Engineer: The target is an iron-type alcohol dehydrogenase/glycerol dehydrogenase GldA domain-containing protein, and the binder is a 77-residue minibinder. How does it sit?

Target: MKDFQLRNDTKLLLRNDPITDLKKFTAEKKVMFVYGSGSVKRNDCYDDVNKAVSSSNGKLYELGNASREFSDIEKGIRLVKEHQIDLVIGAGGASVMDAAKLVAFGAYHSENLWDDYVKGEKDPYGLEKMPLVLIPTYPSSGSEYGLGAVAADARTDDFGTAYGIVADIALLVPKYSLSLGAEMTTYTGLVTLVQLSASTIGDKNPVSYDIGISLIRNVLKATKQLQDNPDDLDARGVILYGASISTSGSLGLGKEENYAYDIYQIEFVPEVLFDSSYRKALTTLFPRFLKVMAKYHTKDIQDYYKDAFGYEGNVTESAKKMVALFSELGIDMYFDGEFSAESIEQIPIASVLKQEEILDIVTDSMR

Starting design: MTEEQREVLQAFAERLNKNPGLQMAFYDQLHRALKLAKKKGKDVKLRIKVIDPETFHVTGSVEVTAQDIKEFLKEDR

Backbone model:
Amino acid sequence: MKDFQLRNDTKLLLRNDPITDLKKFTAEKKVMFVYGSGSVKRNDCYDDVNKAVSSSNGKLYELGNASREFSDIEKGIRLVKEHQIDLVIGAGGASVMDAAKLVAFGAYHSENLWDDYVKGEKDPYGLEKMPLVLIPTYPSSGSEYGLGAVAADARTDDFGTAYGIVADIALLVPKYSLSLGAEMTTYTGLVTLVQLSASTIGDKNPVSYDIGISLIRNVLKATKQLQDNPDDLDARGVILYGASISTSGSLGLGKEENYAYDIYQIEFVPEVLFDSSYRKALTTLFPRFLKVMAKYHTKDIQDYYKDAFGYEGNVTESAKKMVALFSELGIDMYFDGEFSAESIEQIPIASVLKQEEILDIVTDSMR
Amino acid sequence: MTEEQREVLQAFAERLNKNPGLQMAFYDQLHRALKLAKKKGKDVKLRIKVIDPETFHVTGSVEVTAQDIKEFLKEDR
């Protein structure tokens, strides 16, 4: 078995009812609650956090409509200092969670935050920060488990990433995804499935491969269950947990080649060409990407299709079945518009695939 | 791009290939840089940081343009 190490400094909690944990975190504390445009007020997250804080002599301070925008982060840091805040809770997607990380770190490093950590080469890892809880409201980049925090500054048209700001707790609460519409719910399942698949394909460690296949099968089952019963919290929990694991570094432990990760590079093509979302680019390209990649990794990809989906035909037949499956689940598996081979050539893609093969993937994905 | 910049980018690429979370984070930054370069009509800079996956410390960094990265990725094929 190939040597490996597993490490993650963030405690992962999955909670169907988070109120006991939130009460423990917030007891007698001045809490900064960082959140975005309103999803936490449409799901129970805001009410749960507010109830938890109000159940003691704690106090809630808010940074709403927060984003990776550095002026928002600066405002949060000022509030933390002004009110002597004891805890930061960030709830939302990647942009909100990145902002919460930078507020928690910047509370002790505000003079240098942009120049030294966001743009510069200073290392925040191991330095003092505020206690930090992150609550992802839907699966995405894994910011709740990751080290990176992106910030942008519209005042200067600049951006950067601080690496090494670790959340103390990632709190996964399935009910907070109940506010998602049907299409977005399906995307959360299928994006998670693709991310798990990228980590699993080509893994030669029999244990981590079988774990990956089991996660893929369960995430697919959960995605199907949500078609008929969108209130199925167990199914939402499976997807949310699968998403955290897909980006945790705990899969793919026997990979000798990382060719399946090329999907993360190639998905940028429709984002540039068609202004596509990440979730649509990823899910639309994936079966066509595997069809072309199987030219070089036929057995790995055939085994994946068999083990995860029960597809025993050739790779072309299996790709068609995956397109049909994703379409049946309710997402659009095609792009509209026009493009040229030259326009793809100008996009920086690091892949083992040739330019003509990337062109084939995109062409096969056109309506 | 200098030889020192290439060496840091090579070390980063080796780490990127081992960690899907780092790949996703890197391509998000590159996408932002390219969109900004298109908006401004000129190249933009970003800082590439090499993270030790065992210690989580930054072990190297280099400031490069989005075009430098594009050329590096093209040559690495």

Analyst: Its second helix lies across the target's Phe159, Tyr261, Tyr264 and Phe268. Its first strand and the following loop meet the target's Tyr163 and Tyr125, while its third helix rests on target Pro348. These structures are computed, and every verdict on binding is a prediction from the modeled interface, not a measurement. Each round edits the parent, the best design so far.

Engineer: What about asparagine in place of Glu54 and tyrosine in place of Ser61?

Analyst: Glu54 touches the target's Gln5 and Arg7, and Ser61 hydrogen-bonds to target Glu121. The pair underperforms in silico, so the parent stays. The binder's placement is too uncertain for contacts to explain why.

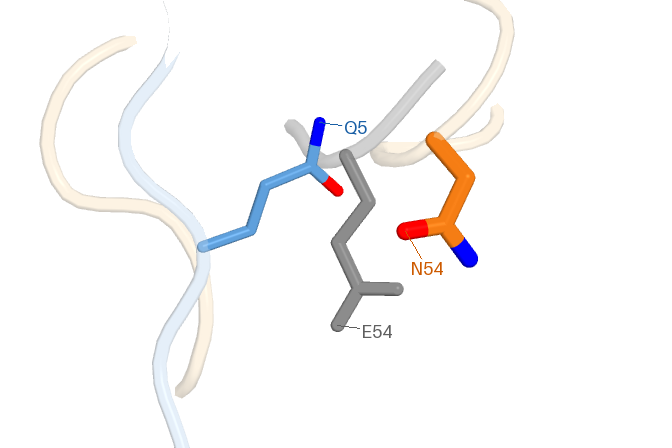
Asparagine in place of Glu54 near target Gln5, with the old side chain gray, the new one orange and target residues blue. Here and below, any dashes link polar atoms that lie close in one sampled model; the discussion ignores those that don't recur across predictions.

Engineer: And isoleucine in place of Leu22, with arginine in place of His31?

Analyst: Leu22 grazes target Tyr163, and His31 rests on target Phe268. This is predicted to stabilize the complex and becomes the parent. Ile22 has no lasting partner, while Arg31 keeps that ring contact, reaches target Tyr278 and forms salt bridges with target Glu267 and Glu271. A long, positive side chain probably suits this acidic patch, though neither edit is tested alone.

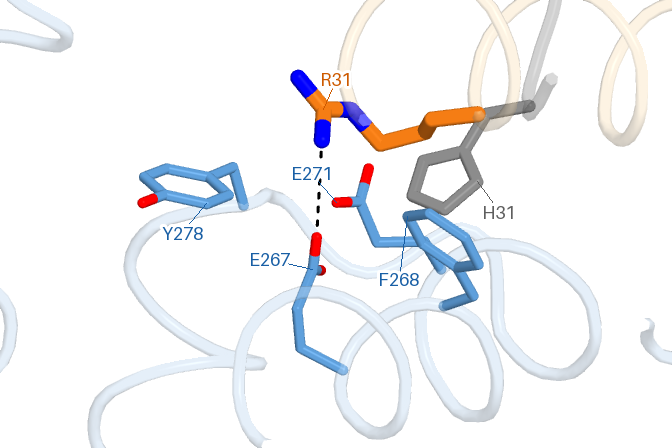
Arginine in place of His31, with target Glu267, Phe268, Glu271 and Tyr278.

Engineer: How do tyrosine in place of Pro20 and phenylalanine in place of Lys49 fare?

Analyst: Pro20 meets target Gly249 and Tyr261. Lys49 touches target Tyr163 and hydrogen-bonds to the target backbone at Tyr117, Gly120 and Thr161. The edits are predicted to be strongly deleterious and are dropped. Tyr20 finds no consistent contact, and Phe49 keeps only Tyr163. Its ring cannot donate lysine's hydrogen bonds, a likely cost.

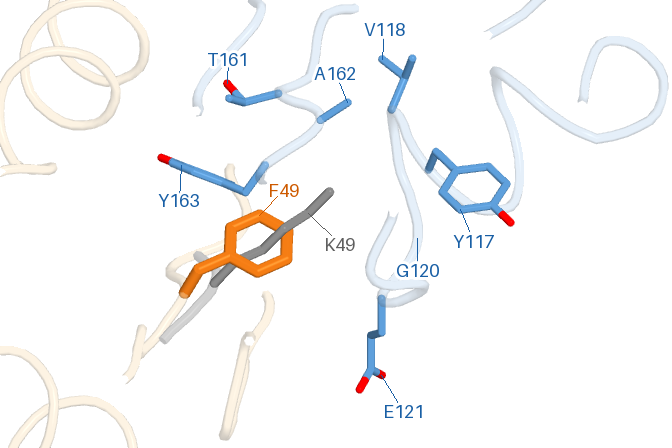
Phenylalanine in place of Lys49, with target Tyr117, Gly120, Thr161 and Tyr163.

Engineer: Tyrosine in place of Met24 and arginine in place of Lys45?

Analyst: Met24 nestles against target Thr247 and Tyr264, while Lys45 brushes target Lys119 and Phe159. The parent outperforms this variant in silico and stays. Tyr24 meets target Ser141 instead, and Arg45 remains peripheral. A rigid ring may fit poorly where methionine can bend.

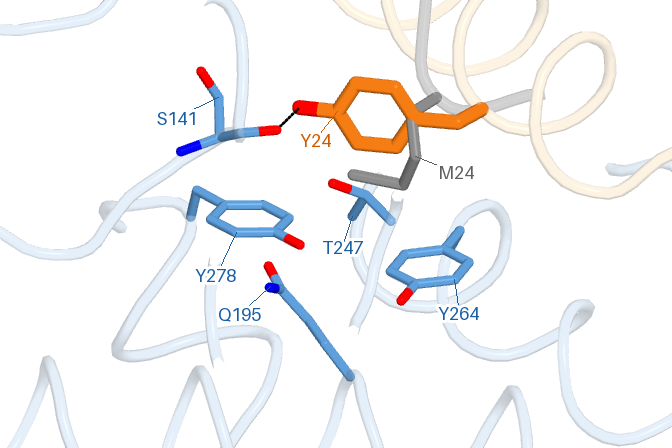
Tyrosine in place of Met24, with target Ser141, Thr247 and Tyr264.

Engineer: What of arginine in place of Lys35 and leucine in place of Phe56?

Analyst: Lys35 forms a salt bridge with target Glu271, and Phe56 lies against target Arg7, Tyr125 and Leu147. This round is predicted to destabilize the complex greatly, so neither edit is kept. Arg35 preserves the bridge, but Leu56 loses Arg7, suggesting that the broad aromatic face matters.

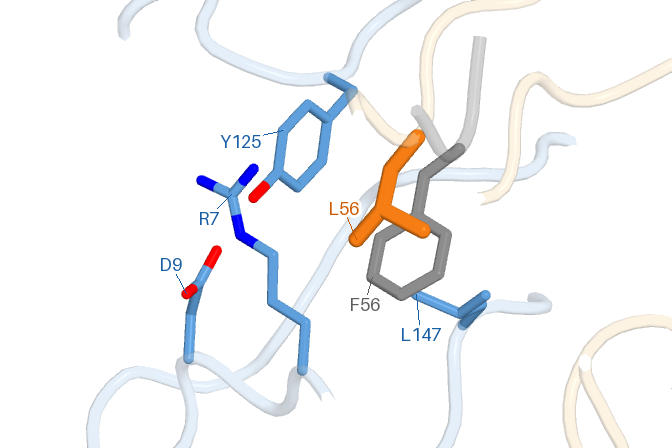
Leucine in place of Phe56, with target Arg7, Tyr125 and Leu147.

Engineer: Phenylalanine in place of both Ala33 and Leu73?

Analyst: Ala33 touches target Phe159, and Leu73 spans target Pro348, Ile349 and Ala350. The variant underperforms in silico and is set aside. Phe33 gains no partner, and Phe73 retains only Ala350. Nearby third-helix contacts also disappear, so the added bulk may disturb that helix's seating.

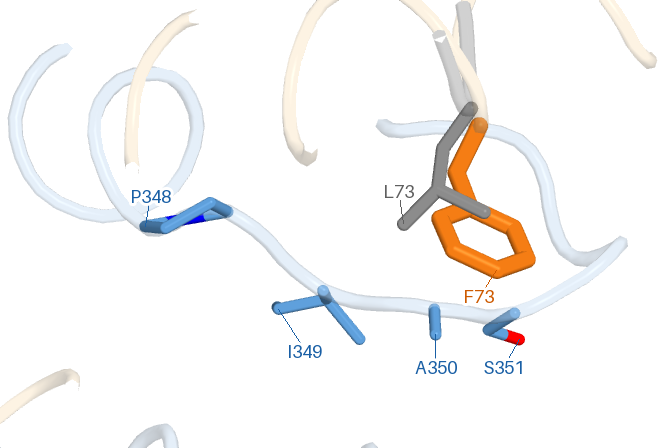
Phenylalanine in place of Leu73, with target Pro348, Ile349 and Ala350.

Engineer: How about glutamine in place of Leu34 and arginine in place of Lys70?

Analyst: Leu34 sits among target Phe268, Val272 and Pro348. Lys70 also touches Pro348 and hydrogen-bonds to target Glu345 and Gln346. Predicted to be deleterious, the pair is discarded. Both new residues hydrogen-bond to the target backbone, but Gln34 loses Val272 and Arg70 leaves Pro348. Polar bonds may not repay the lost nonpolar packing.

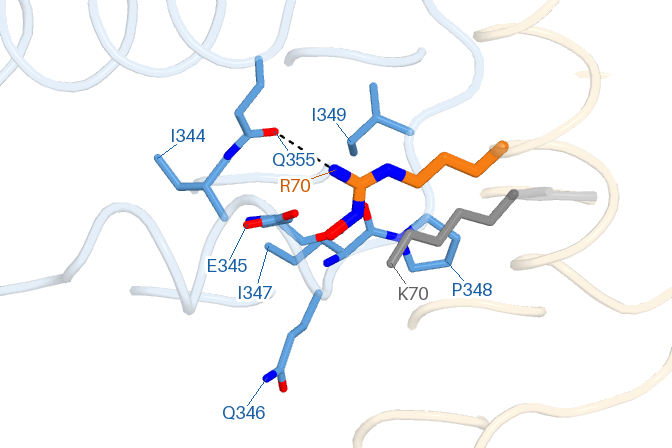
Arginine in place of Lys70, with target Glu345, Gln346, Ile347 and Pro348.

Engineer: Glutamate in place of Lys40 and aspartate in place of Glu54?

Analyst: Lys40 lies against target Asp157, and Glu54's backbone bonds to target Gln5 and Arg7. The parent stays, as this underperforms badly in silico. Glu40 puts a negative charge beside Asp157, and the shorter Asp54 scarcely reaches its partners. Repulsion and lost hydrogen bonds could both contribute.

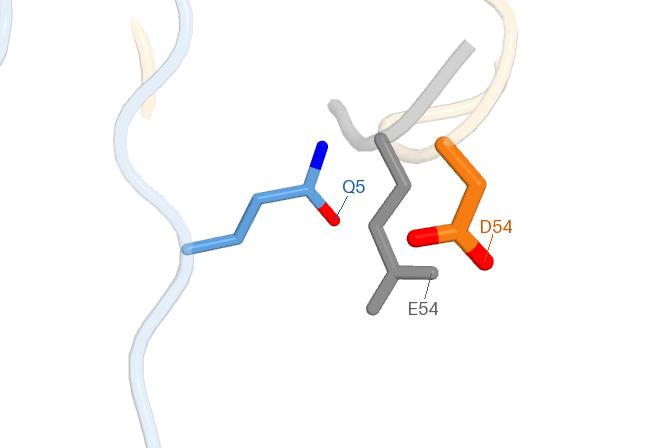
Aspartate in place of Glu54, with target Gln5.

Engineer: And arginine in place of Lys40, with alanine in place of Arg77?

Analyst: Lys40 again starts against target Asp157, while Arg77 bonds to the backbone of target Ile349. These edits are predicted to destabilize the complex and are left behind. Arg40 adds a hydrogen bond to Asp157's backbone, but Ala77 loses its hold on the target, which may outweigh that gain.

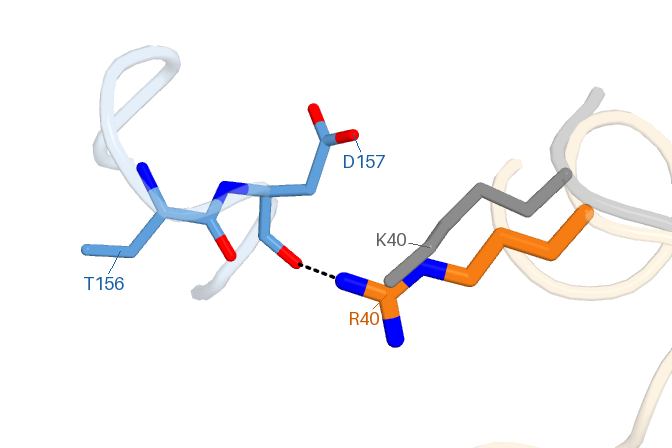
Arginine in place of Lys40, with target Thr156 and Asp157.

Engineer: Asparagine in place of Arg31 and lysine in place of Arg32?

Analyst: Arg31 bridges to target Glu267 and Glu271, and Arg32 touches target Val150 and the like-charged Arg68. In silico the pair underperforms, leaving the parent unchanged. Asn31 keeps only target Phe268, while Lys32 loses packing and still faces Arg68. The missing salt bridges are a plausible cause.

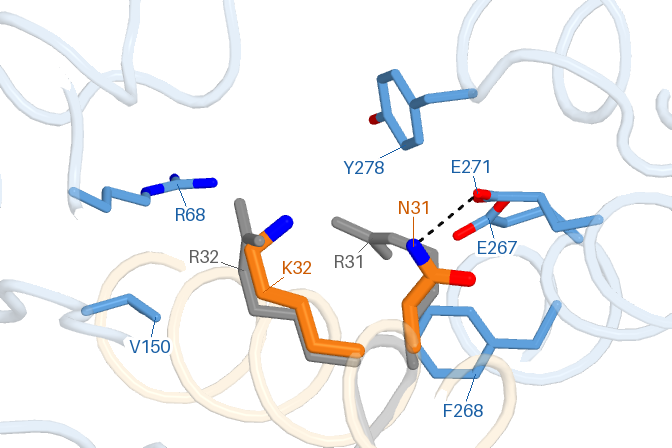
Asparagine in place of Arg31 and lysine in place of Arg32, with target Arg68, Val150, Glu267 and Glu271.

Engineer: What happens with tyrosine in place of Gln23 and leucine in place of Lys70?

Analyst: Gln23 leans on target Tyr261, and Lys70 contacts target Glu345, Gln346 and Pro348. The combination is predicted to be beneficial and becomes the parent. Tyr23 spreads over target Tyr261, Tyr264 and Gln265, adding hydrogen bonds, while Leu70 keeps just Pro348. Broader aromatic contact or a nonpolar partner for that proline could be responsible.

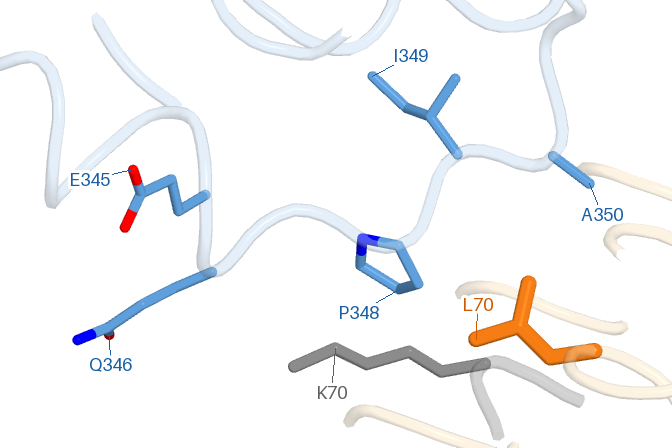
Leucine in place of Lys70, with target Glu345, Gln346 and Pro348.

Engineer: Valine in place of Ala33 and isoleucine in place of Val58?

Analyst: Ala33 meets target Phe159, and Val58 meets target Asp123. This outperforms the parent in silico, so both edits carry forward. The new residues keep the same partners, but the binder shifts: its Met24 gains target Thr247, its Phe26 backbone bonds to target Tyr163, and its Tyr23 leaves target Tyr261. Slightly larger side chains may improve the overall seating.

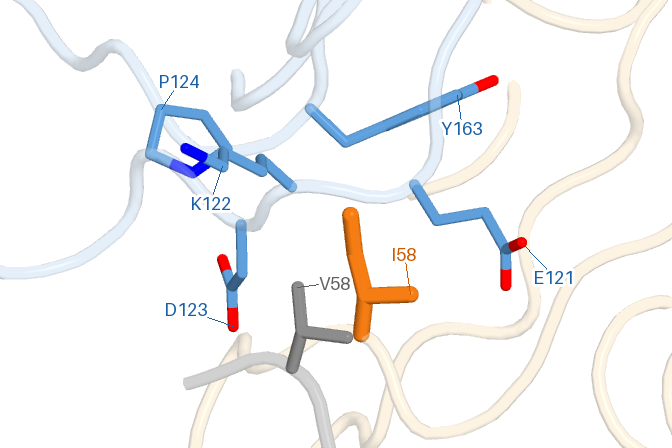
Isoleucine in place of Val58, with target Asp123 and its neighbors.

Engineer: How about alanine in place of Phe56 and leucine in place of His57?

Analyst: Phe56 covers target Arg7, Tyr125 and Leu147, while His57 touches Tyr125 and hydrogen-bonds to target Asp123. The round is predicted to be severely deleterious, and the parent stands. Ala56 retains only Tyr125, and Leu57 touches Asp123 without that bond. The loop probably loses both packing surface and polar anchoring.

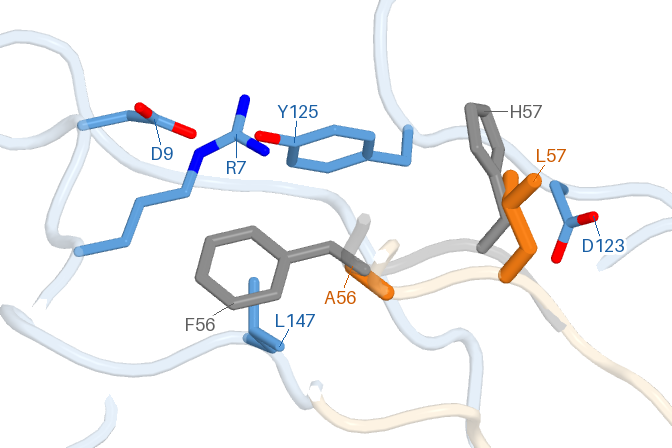
Alanine in place of Phe56 and leucine in place of His57, with target Arg7, Asp123, Tyr125 and Leu147.

Engineer: Methionine in place of Gly21 and phenylalanine in place of Arg31?

Analyst: Gly21 skims target Thr247 and Gly249, and Arg31 pairs with target Glu267 and Glu271. Together the edits are predicted to destabilize the complex, so neither stays. Met21 reaches target Ser248, and Phe31 lies against target Phe268, Glu271 and Val272 without salt bridges. As with asparagine, losing the positive charge seems costly.

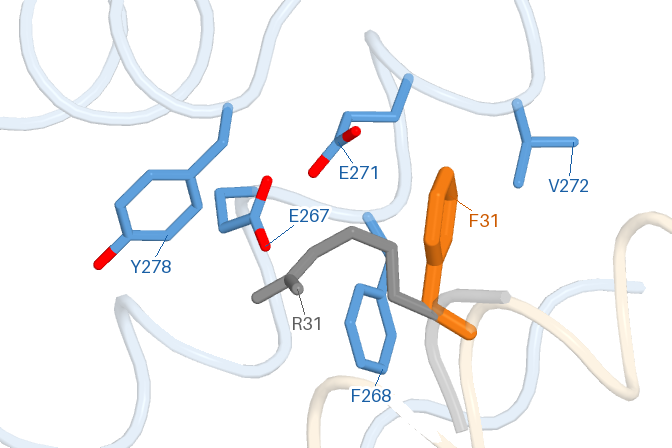
Phenylalanine in place of Arg31, with target Glu267, Phe268, Glu271 and Val272.

Engineer: And leucine in place of Pro20, with isoleucine in place of Leu73?

Analyst: Pro20 now touches target Asn258 and Tyr261, and Leu73 covers target Pro348 through Ala350. The pair is predicted to be neutral, and the parent is retained. Leu20 trades Asn258 for target Tyr264, while Ile73 keeps leucine's partners, so the packing is probably comparable.

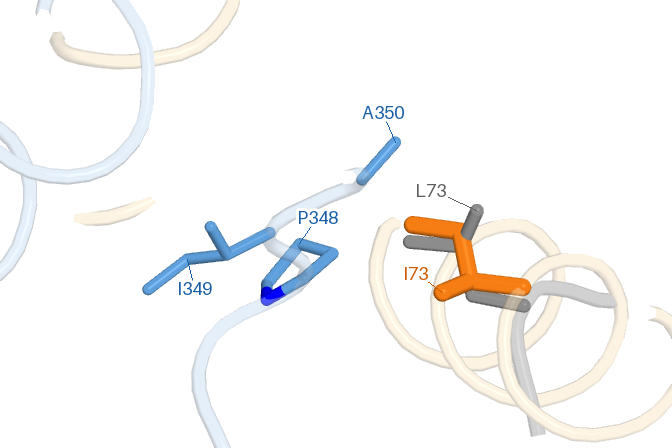
Isoleucine in place of Leu73, with target Pro348, Ile349 and Ala350.

Engineer: What about glutamate in place of Gln29, again with isoleucine in place of Leu73?

Analyst: Gln29 touches target Val150 and Gly160 and hydrogen-bonds to target Thr161, while Leu73 sits as before. The variant outperforms the parent in silico and replaces it. Glu29 keeps those contacts and adds target Phe159, and Ile73 changes no partners. That hints at a gain from glutamate, but neither edit is isolated.

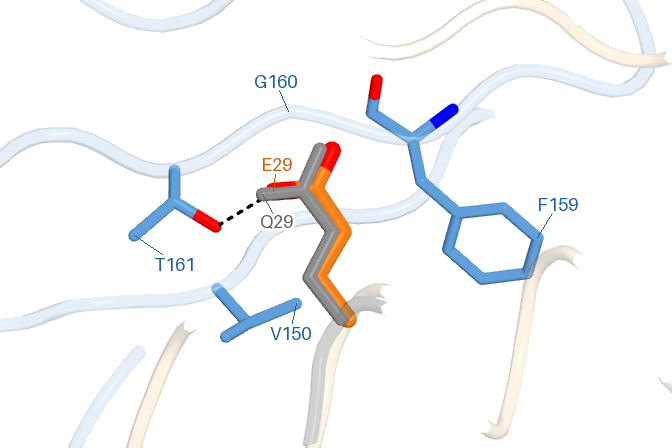
Glutamate in place of Gln29, with target Val150, Phe159, Gly160 and Thr161.

Engineer: Which design is best overall?

Analyst: This latest parent, which far outperforms the start in silico and has a confidently predicted interface. It carries the new residues Ile22, Tyr23, Glu29, Arg31, Val33, Ile58, Leu70 and Ile73.

Final design: MTEEQREVLQAFAERLNKNPGIYMAFYDELRRVLKLAKKKGKDVKLRIKVIDPETFHITGSVEVTAQDILEFIKEDR

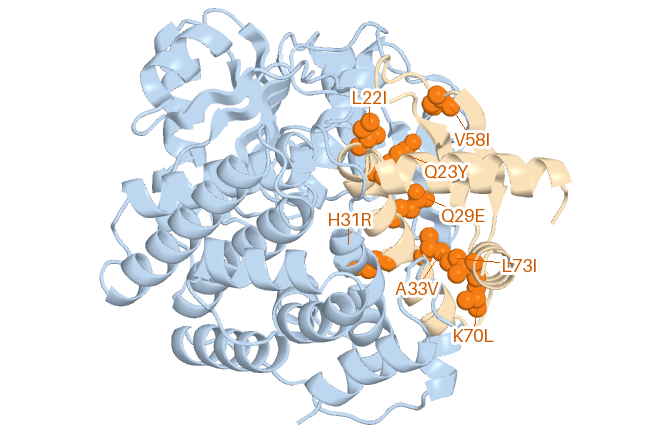
The final complex, with the target pale blue, the binder pale orange and side chains that differ from the start as orange spheres.

Engineer: So what does this target want from a binder?

Analyst: The edits come in pairs, so single-position lessons are inferences. On the binder's second helix, the predictions favor arginine at 31 facing target Glu267 and Glu271, flexible methionine at 24, leucine at 34 and a modest nonpolar residue at 33 against target Phe159. Tyrosine at 23 and glutamate at 29 also belong to favored pairs.

Along the binder's strand and loop, they favor Lys49 bonding to the target backbone, Glu54, an aromatic ring at 56 and a hydrogen-bonding His57. Toward the binder's end, they favor leucine at 70 and leucine or isoleucine at 73 over target Pro348, with Arg77 reaching the target backbone.

The predictions argue against large rings at binder positions 24, 33, 49 and 73, smaller side chains at 54 and 56, an uncharged residue at 31, and a negative charge at 40 beside the target's Asp157.